Biochemist: How does a small helical protein cover a site where aromatic and aliphatic side chains lie among polar and charged ones? The target is a VRR-NUC domain-containing protein from Bacillota, possibly just one domain of it, and the minibinder has 82 residues.

Target: MREKDIQNEIRLALNPYAVVFRINVGTFMSETGQFVSTGVPRGFSDLFGVRKSDGKAFFIEVKNEKGRTSKYQDNFLEQMRKNNAIVGVARSGEEAVRIIKEGI

Starting binder: QDSLEKRRMRRAFRSLFKFLKRFWKKFGDKDSSDFDKHAFDMVKKFFDDFEDASEGDSDLELVQEVFEEAFTAFFKLFFRAL

Structure prediction before any mutation:
Amino acid sequence: MREKDIQNEIRLALNPYAVVFRINVGTFMSETGQFVSTGVPRGFSDLFGVRKSDGKAFFIEVKNEKGRTSKYQDNFLEQMRKNNAIVGVARSGEEAVRIIKEGI
Amino acid sequence: QDSLEKRRMRRAFRSLFKFLKRFWKKFGDKDSSDFDKHAFDMVKKFFDDFEDASEGDSDLELVQEVFEEAFTAFFKLFFRAL
């Protein structure tokens, strides 16, 4: 399964539990879906947002079955984890939901 | 329905801002000498402006614009220092 398909699955699965943003603009997509990604640091996760239950920030990197995180992605997630965000790498909607529900 | 979505988005921006502010406070106290002082002051100003905009009855578009500026400035500064 292509990574973009998994990302879409994850976005749909997370909707009941989280407000989800995509990173290609740093914060928001434009009305036409165009992104301004200048200045976005290497390794920034594919998805971020907040858990609806308590507003806790999350950062989720999306990978297909064969994908591996880079050292830049690992460093980014670790920095966010150290600063009290829910972090994870998800390969399915079910896995992403688990990350959000179990995050501390 | 549109007003419920707007309230949800406004709350989300406030929550993300609180996360960034907490992170900024922790980071800035520790290694402020490693930052461009002008850039540091700019980010602080953006955070203060967002706090003011998010506490009032400001339109969601204004809140979103101010948040985007703070968010972009913060990550640009933070990861440039790394």

Structural biologist: It has to fit the nonpolar surface without leaving polar groups cut off from both water and partners. Every structure and binding effect we discuss is computed, not measured.

Biochemist: The starting binder is our incumbent, the design to beat, and all substitutions are in the binder. What does p.Ala12Ile do?

Structural biologist: It is predicted to weaken binding greatly. Ala12, in helix 1, rests against target Val19, and with isoleucine the binder cannot be placed reliably. A bulkier, branched side chain may not fit there.

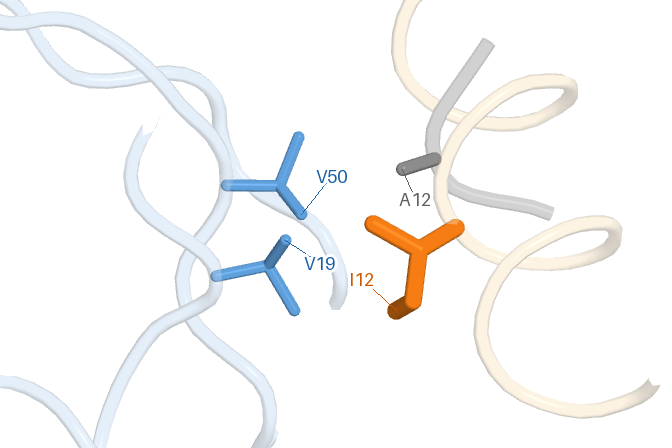
Binder p.Ala12Ile, with the old side chain gray, the new one orange, and target Val19 and Val50 blue. In every panel, a dashed line is a polar contact in that particular model; the text goes by what most predictions agree on, which may be fewer bonds.

Biochemist: And p.Met9Leu, p.Phe19Ile and p.Phe67Leu together?

Structural biologist: That design is predicted to impair binding. The binder sits differently, and position 9 loses target Phe21, which Leu67 in helix 3 now touches. In helix 1, Phe19 meets target Ala57, Phe59, Met80 and Ala85, whereas Ile19 reaches only Met80 and Asn83. No single substitution can be blamed.

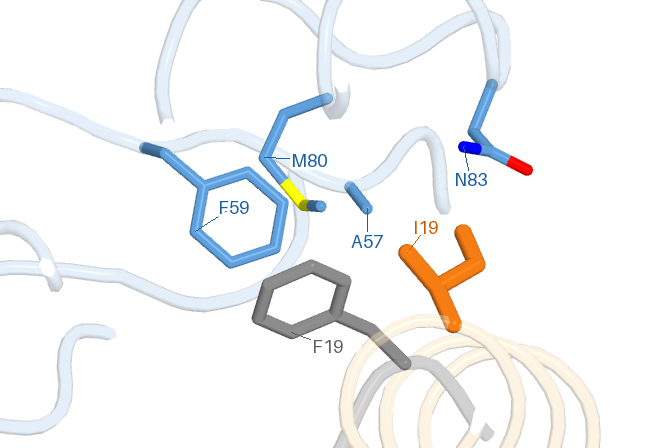
Binder p.Phe19Ile with target Ala57, Phe59, Met80 and Asn83, the old binder overlaid on the new pose.

Biochemist: What about p.Arg8Tyr, p.Phe19Tyr and p.Glu68Gln?

Structural biologist: They are predicted to weaken binding sharply. Binder Arg8 lies near the similarly charged target Lys52, Glu68 has no steady partner, and the variant gives no dependable complex. Tyrosine may bury a hydroxyl among the nonpolar neighbours of position 19, but this design doesn't isolate that.

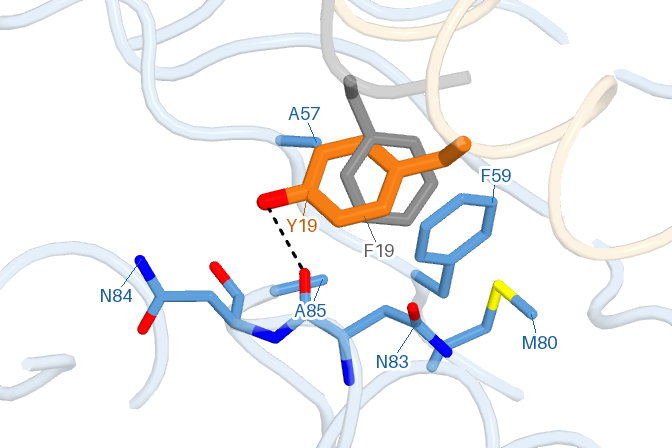
Binder p.Phe19Tyr among target Ala57, Phe59, Met80 and Ala85.

Biochemist: How does p.Ala53Glu fare?

Structural biologist: It is predicted to impair binding. Neither residue at this helix 2 position holds a target contact, yet the binder shifts. Its Phe71 loses target Phe44, its Phe75 trades target Pro41 and Met80 for Ile23, and its Phe23 gains target Gln79. The contacts don't explain why it moves.

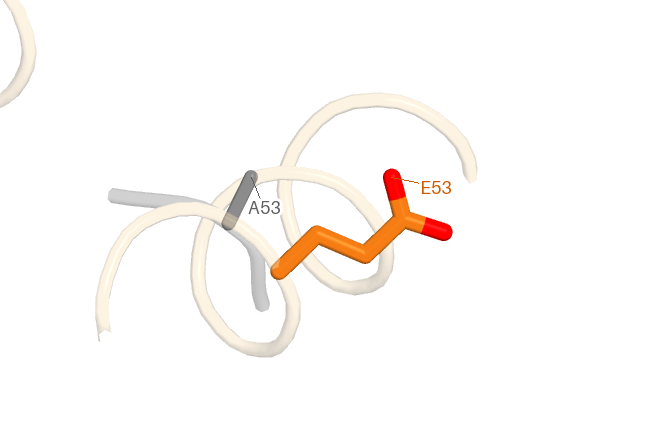
Binder p.Ala53Glu, the old binder overlaid on the new pose, with no target residue near enough to draw.

Biochemist: Suppose we combine p.Phe13Ser and p.Phe19Met.

Structural biologist: Much weaker binding is predicted. Helix 1 gives up both the ring at position 19 and the one at 13, which lies against target Phe21, and the binding mode becomes uncertain. Either loss could be responsible.

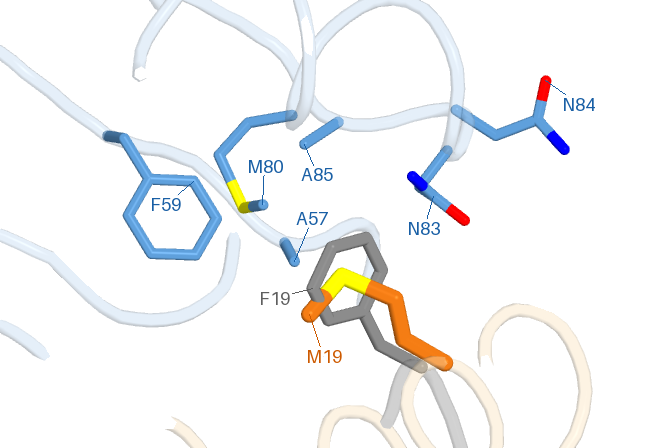
Binder p.Phe19Met among target Ala57, Phe59, Met80 and Ala85.

Biochemist: What does p.Phe13Gln do alone?

Structural biologist: It is predicted to weaken binding, and no convincing arrangement emerges. A polar amide is probably a poor replacement for an aromatic ring against target Phe21.

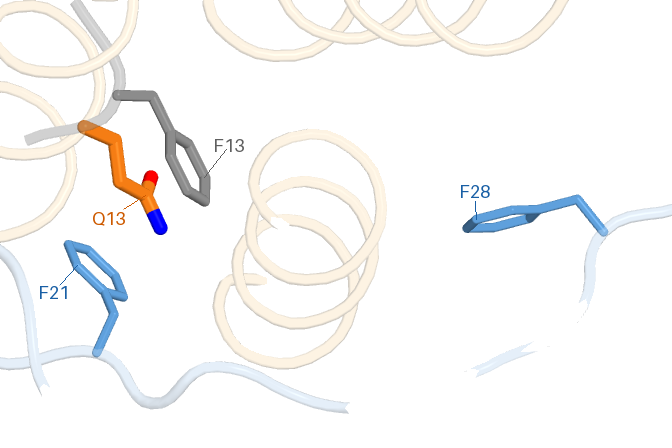
Binder p.Phe13Gln beside target Phe21 and Phe28.

Biochemist: And p.Phe71Ile, in helix 3?

Structural biologist: This substitution is predicted to impair binding. Phe71 touches target Phe44 and Phe48, while isoleucine keeps only Phe48, perhaps for lack of reach. The binder shifts, its Phe67 meeting target Phe21 and its Phe75 exchanging target Pro41 for Phe59.

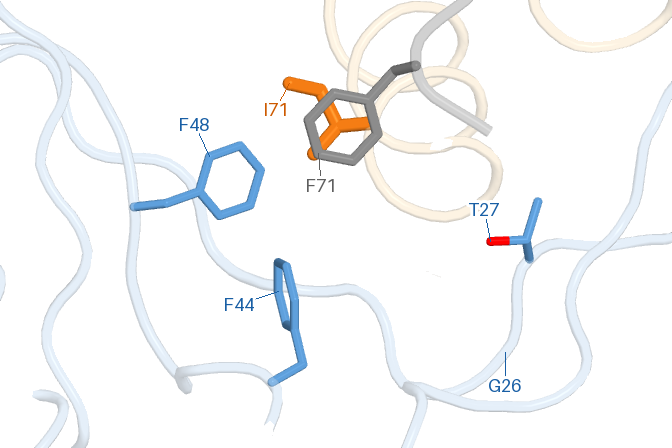
Binder p.Phe71Ile with target Gly26, Thr27, Phe44 and Phe48.

Biochemist: What happens with p.Phe13Asn?

Structural biologist: It is predicted to impair binding severely, leaving the binder's placement unresolved. Asparagine is polar like glutamine but shorter, so it may cover target Phe21 even less well.

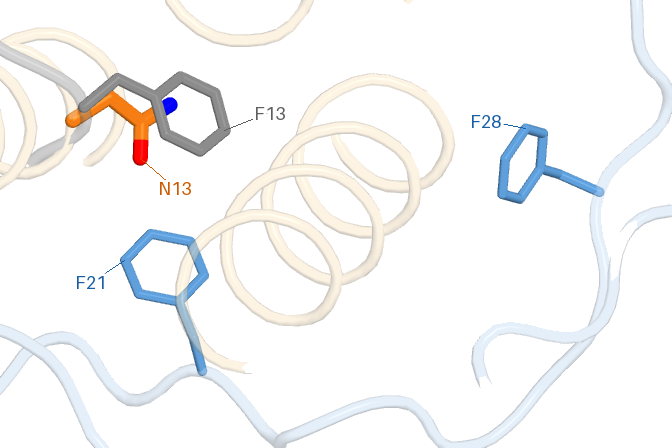
Binder p.Phe13Asn beside target Phe21 and Phe28.

Biochemist: And with p.Phe71Thr?

Structural biologist: Binding is predicted to weaken. There is no trustworthy complex to inspect, but small, polar threonine seems unlikely to span target Phe44 and Phe48 as the ring does.

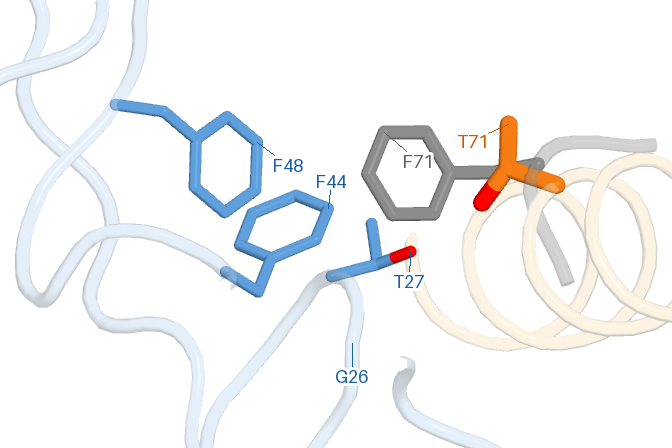
Binder p.Phe71Thr near target Phe44 and Phe48, the variant overlaid on the incumbent's pose.

Biochemist: How about p.Met9Phe, p.Phe13Leu and p.Phe71Trp?

Structural biologist: Together they are predicted to weaken binding greatly. The original residues cover target Phe21, Phe44 and Phe48, and the variant has no reliable placement. All the replacements are hydrophobic, which suggests that shape matters too, though their effects can't be separated.

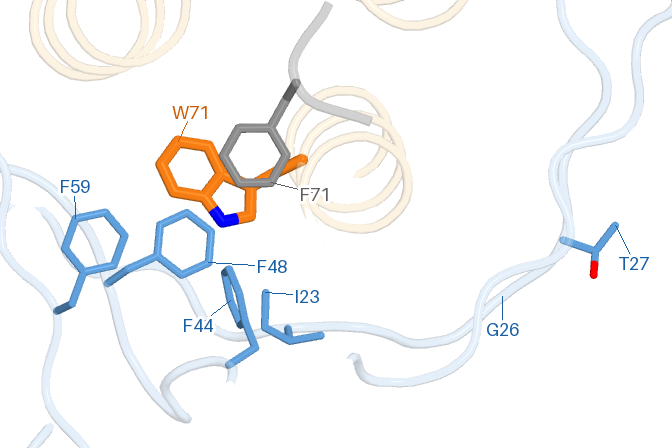
Binder p.Phe71Trp with target Ile23, Phe44, Phe48 and Phe59.

Biochemist: What does p.Phe79Met do?

Structural biologist: It is predicted to impair binding. Methionine keeps this helix 3 position against target Pro41 and Phe76, but the binder moves. Its Phe13, Phe71 and Phe75 lose target Phe21, Phe44 and Pro41, respectively. Binder Phe67 and Glu68 pick up Phe21, and Glu68 hydrogen-bonds to the backbone of target Arg22. The rigid ring may help keep the wider interface aligned.

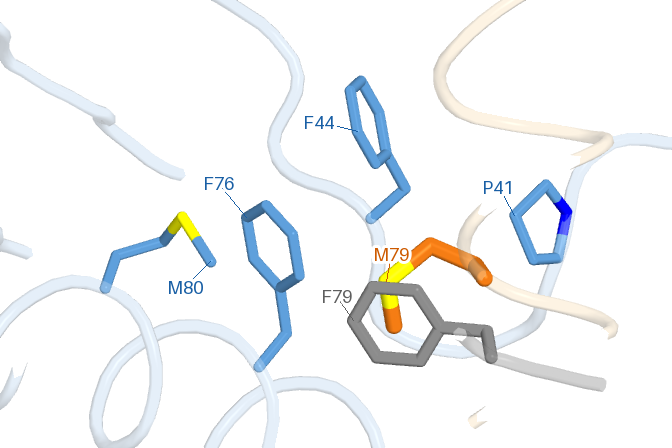
Binder p.Phe79Met with target Pro41, Phe44, Phe76 and Met80.

Biochemist: And p.Phe46Arg, p.Phe75Leu and p.Ala81Asp?

Structural biologist: This design is predicted to strengthen binding and becomes the incumbent, so all three carry forward. Phe75, in helix 3, touches target Pro41, Phe44, Phe76 and Met80, while Leu75 touches Val40, Phe44 and Phe76. Binder positions 46, in helix 2, and 81, in a loop, have no lasting target contact before or after. Leucine may suit that nonpolar patch, but the credit belongs to the group.

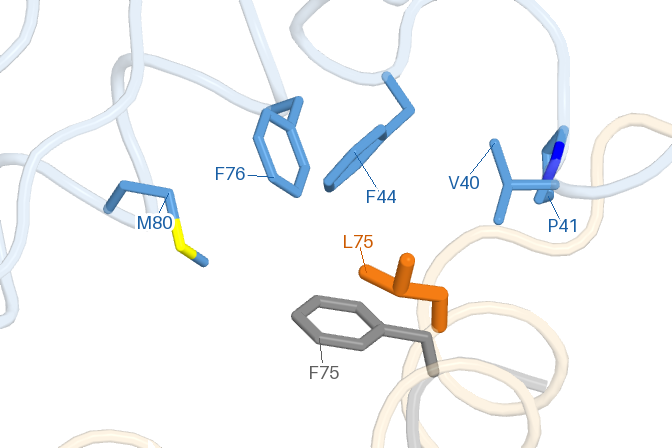
Binder p.Phe75Leu with target Val40, Pro41, Phe44, Phe76 and Met80.

Biochemist: On that background, what about p.Arg8Ala?

Structural biologist: It is predicted to weaken binding. Arg8, in helix 1, is close to the positive target Lys52 but also leans on target Val19, which alanine only grazes. That packing may outweigh any repulsion, and a new hydrogen bond from binder Lys76 to the backbone of target Thr38 apparently doesn't compensate.

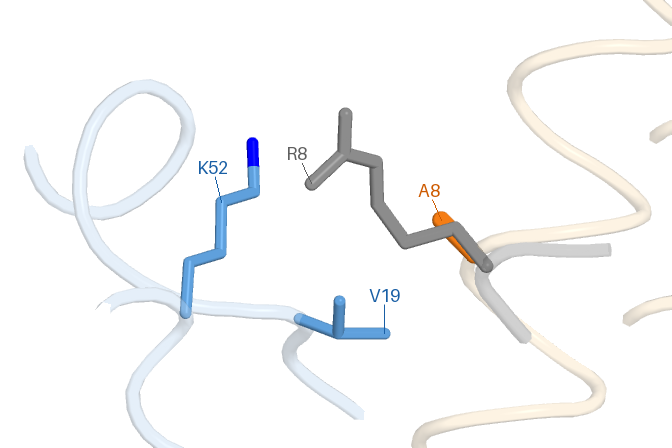
Binder p.Arg8Ala beside target Val19 and Lys52.

Biochemist: How does p.Phe19Leu fare?

Structural biologist: It is predicted to impair binding severely. The incumbent's Phe19 nestles among target Ala57, Phe59, Met80, Asn83 and Ala85, and with leucine the docking becomes uncertain. Here position 19 changes alone, suggesting that this pocket needs the size and flat face of a phenyl ring. The earlier isoleucine, tyrosine and methionine designs are consistent with that.

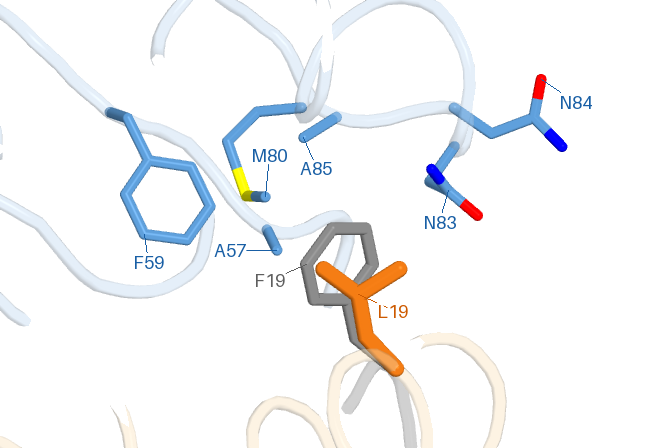
Binder p.Phe19Leu among target Ala57, Phe59, Met80, Asn83 and Ala85.

Biochemist: And p.Phe23Met, a turn along helix 1?

Structural biologist: That is predicted to improve binding greatly, giving a new incumbent. Methionine keeps the ring's contacts with target Met80 and Asn83 but releases Gln79, which binder Phe78 now meets. Binder Glu68 gains a hydrogen bond to the backbone of target Val36, while binder Leu75 loses target Phe76. A flexible nonpolar chain may let the neighbouring residues settle better.

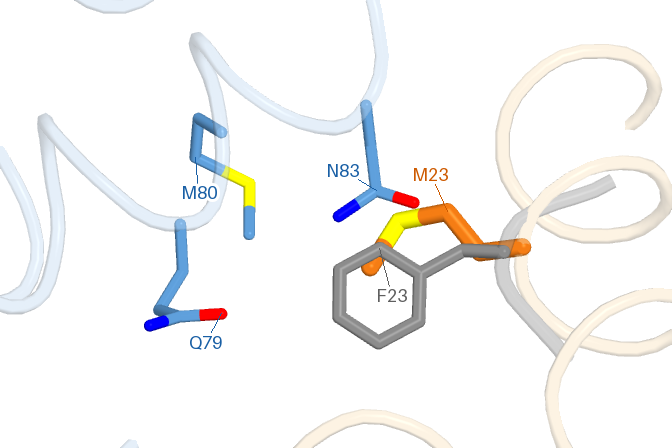
Binder p.Phe23Met with target Gln79, Met80 and Asn83.

Biochemist: What comes of p.Met9Gln, p.Gln64Glu and p.Phe71Val?

Structural biologist: They are predicted to weaken binding sharply. Position 9 loses target Phe21 and Thr32, and position 64 loses its hydrogen bond to the backbone of target Gln34. Val71 touches target Ile23 instead of Phe35, Phe44 and Phe48. The binder shifts, and its Glu68 lets go of target Phe35 and Val36. Lost nonpolar coverage is a plausible cause, though no substitution is isolated.

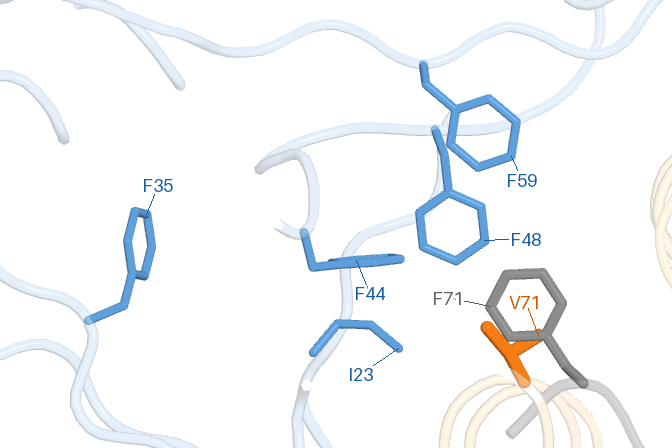
Binder p.Phe71Val with target Ile23, Phe35, Phe44, Phe48 and Phe59.

Biochemist: And p.Asp41Glu with p.Leu82Gln?

Structural biologist: The pair is predicted to strengthen binding, and both are kept. Position 41, in helix 2, has no steady target partner either way. The terminal Leu82 rests on target Gln79, whereas glutamine only brushes target Pro41, Arg42, Tyr72 and Asn75. Binder Gln64 and Glu68 lose their hydrogen bonds to the target backbone, and Glu68 leaves target Phe35. These contacts don't account for the gain.

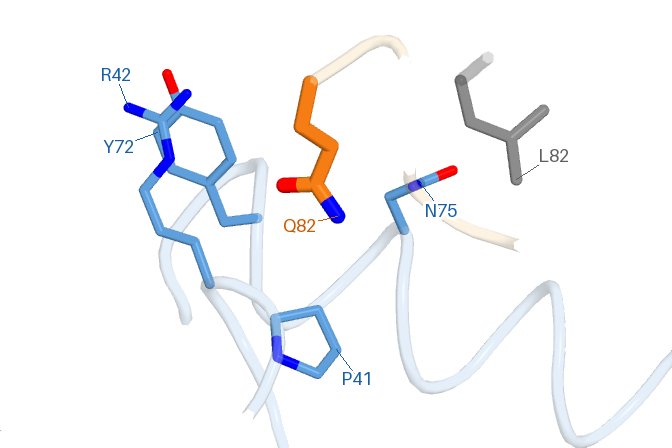
Binder p.Leu82Gln with target Pro41, Arg42, Tyr72 and Asn75, the old binder overlaid on the new pose.

Biochemist: Which design is best overall?

Structural biologist: That last one, whose interface is confidently modelled and whose predicted binding is much stronger than the starting binder's. It carries p.Phe23Met, p.Asp41Glu, p.Phe46Arg, p.Phe75Leu, p.Ala81Asp and p.Leu82Gln.

Final binder: QDSLEKRRMRRAFRSLFKFLKRMWKKFGDKDSSDFDKHAFEMVKKRFDDFEDASEGDSDLELVQEVFEEAFTAFLKLFFRDQ

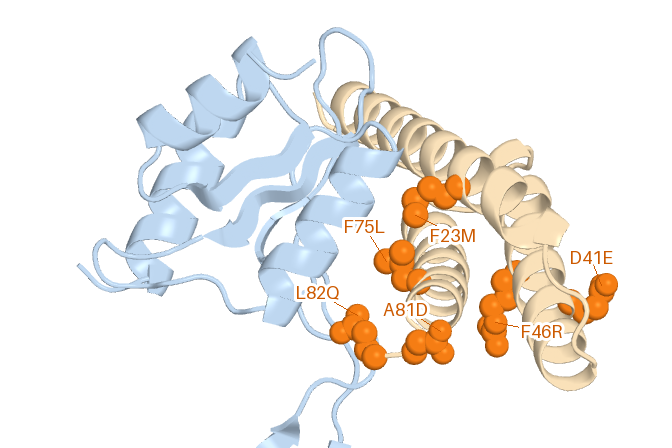
The final complex, with the target pale blue, the binder pale orange and side chains that differ from the start as orange spheres.

Biochemist: So what does this target want from a binder?

Structural biologist: The predictions favor a closely fitted nonpolar face built from helices 1 and 3. They favor phenylalanine at binder position 13 against target Phe21, at 19 in the pocket around target Phe59 and Met80, at 71 across target Phe44 and Phe48, and at 79 against target Pro41 and Phe76. They also prefer small alanine at 12, flexible methionine at 23, and arginine over alanine at 8. Binder Met9, Leu16, Leu75 and Phe78 extend that face, and Lys26 hydrogen-bonds to target Asn83, though none is tested alone. The modelled results argue against bulk at 12, polar residues at 13, smaller side chains at 19, 71 or 79, and treating hydrophobic residues as interchangeable.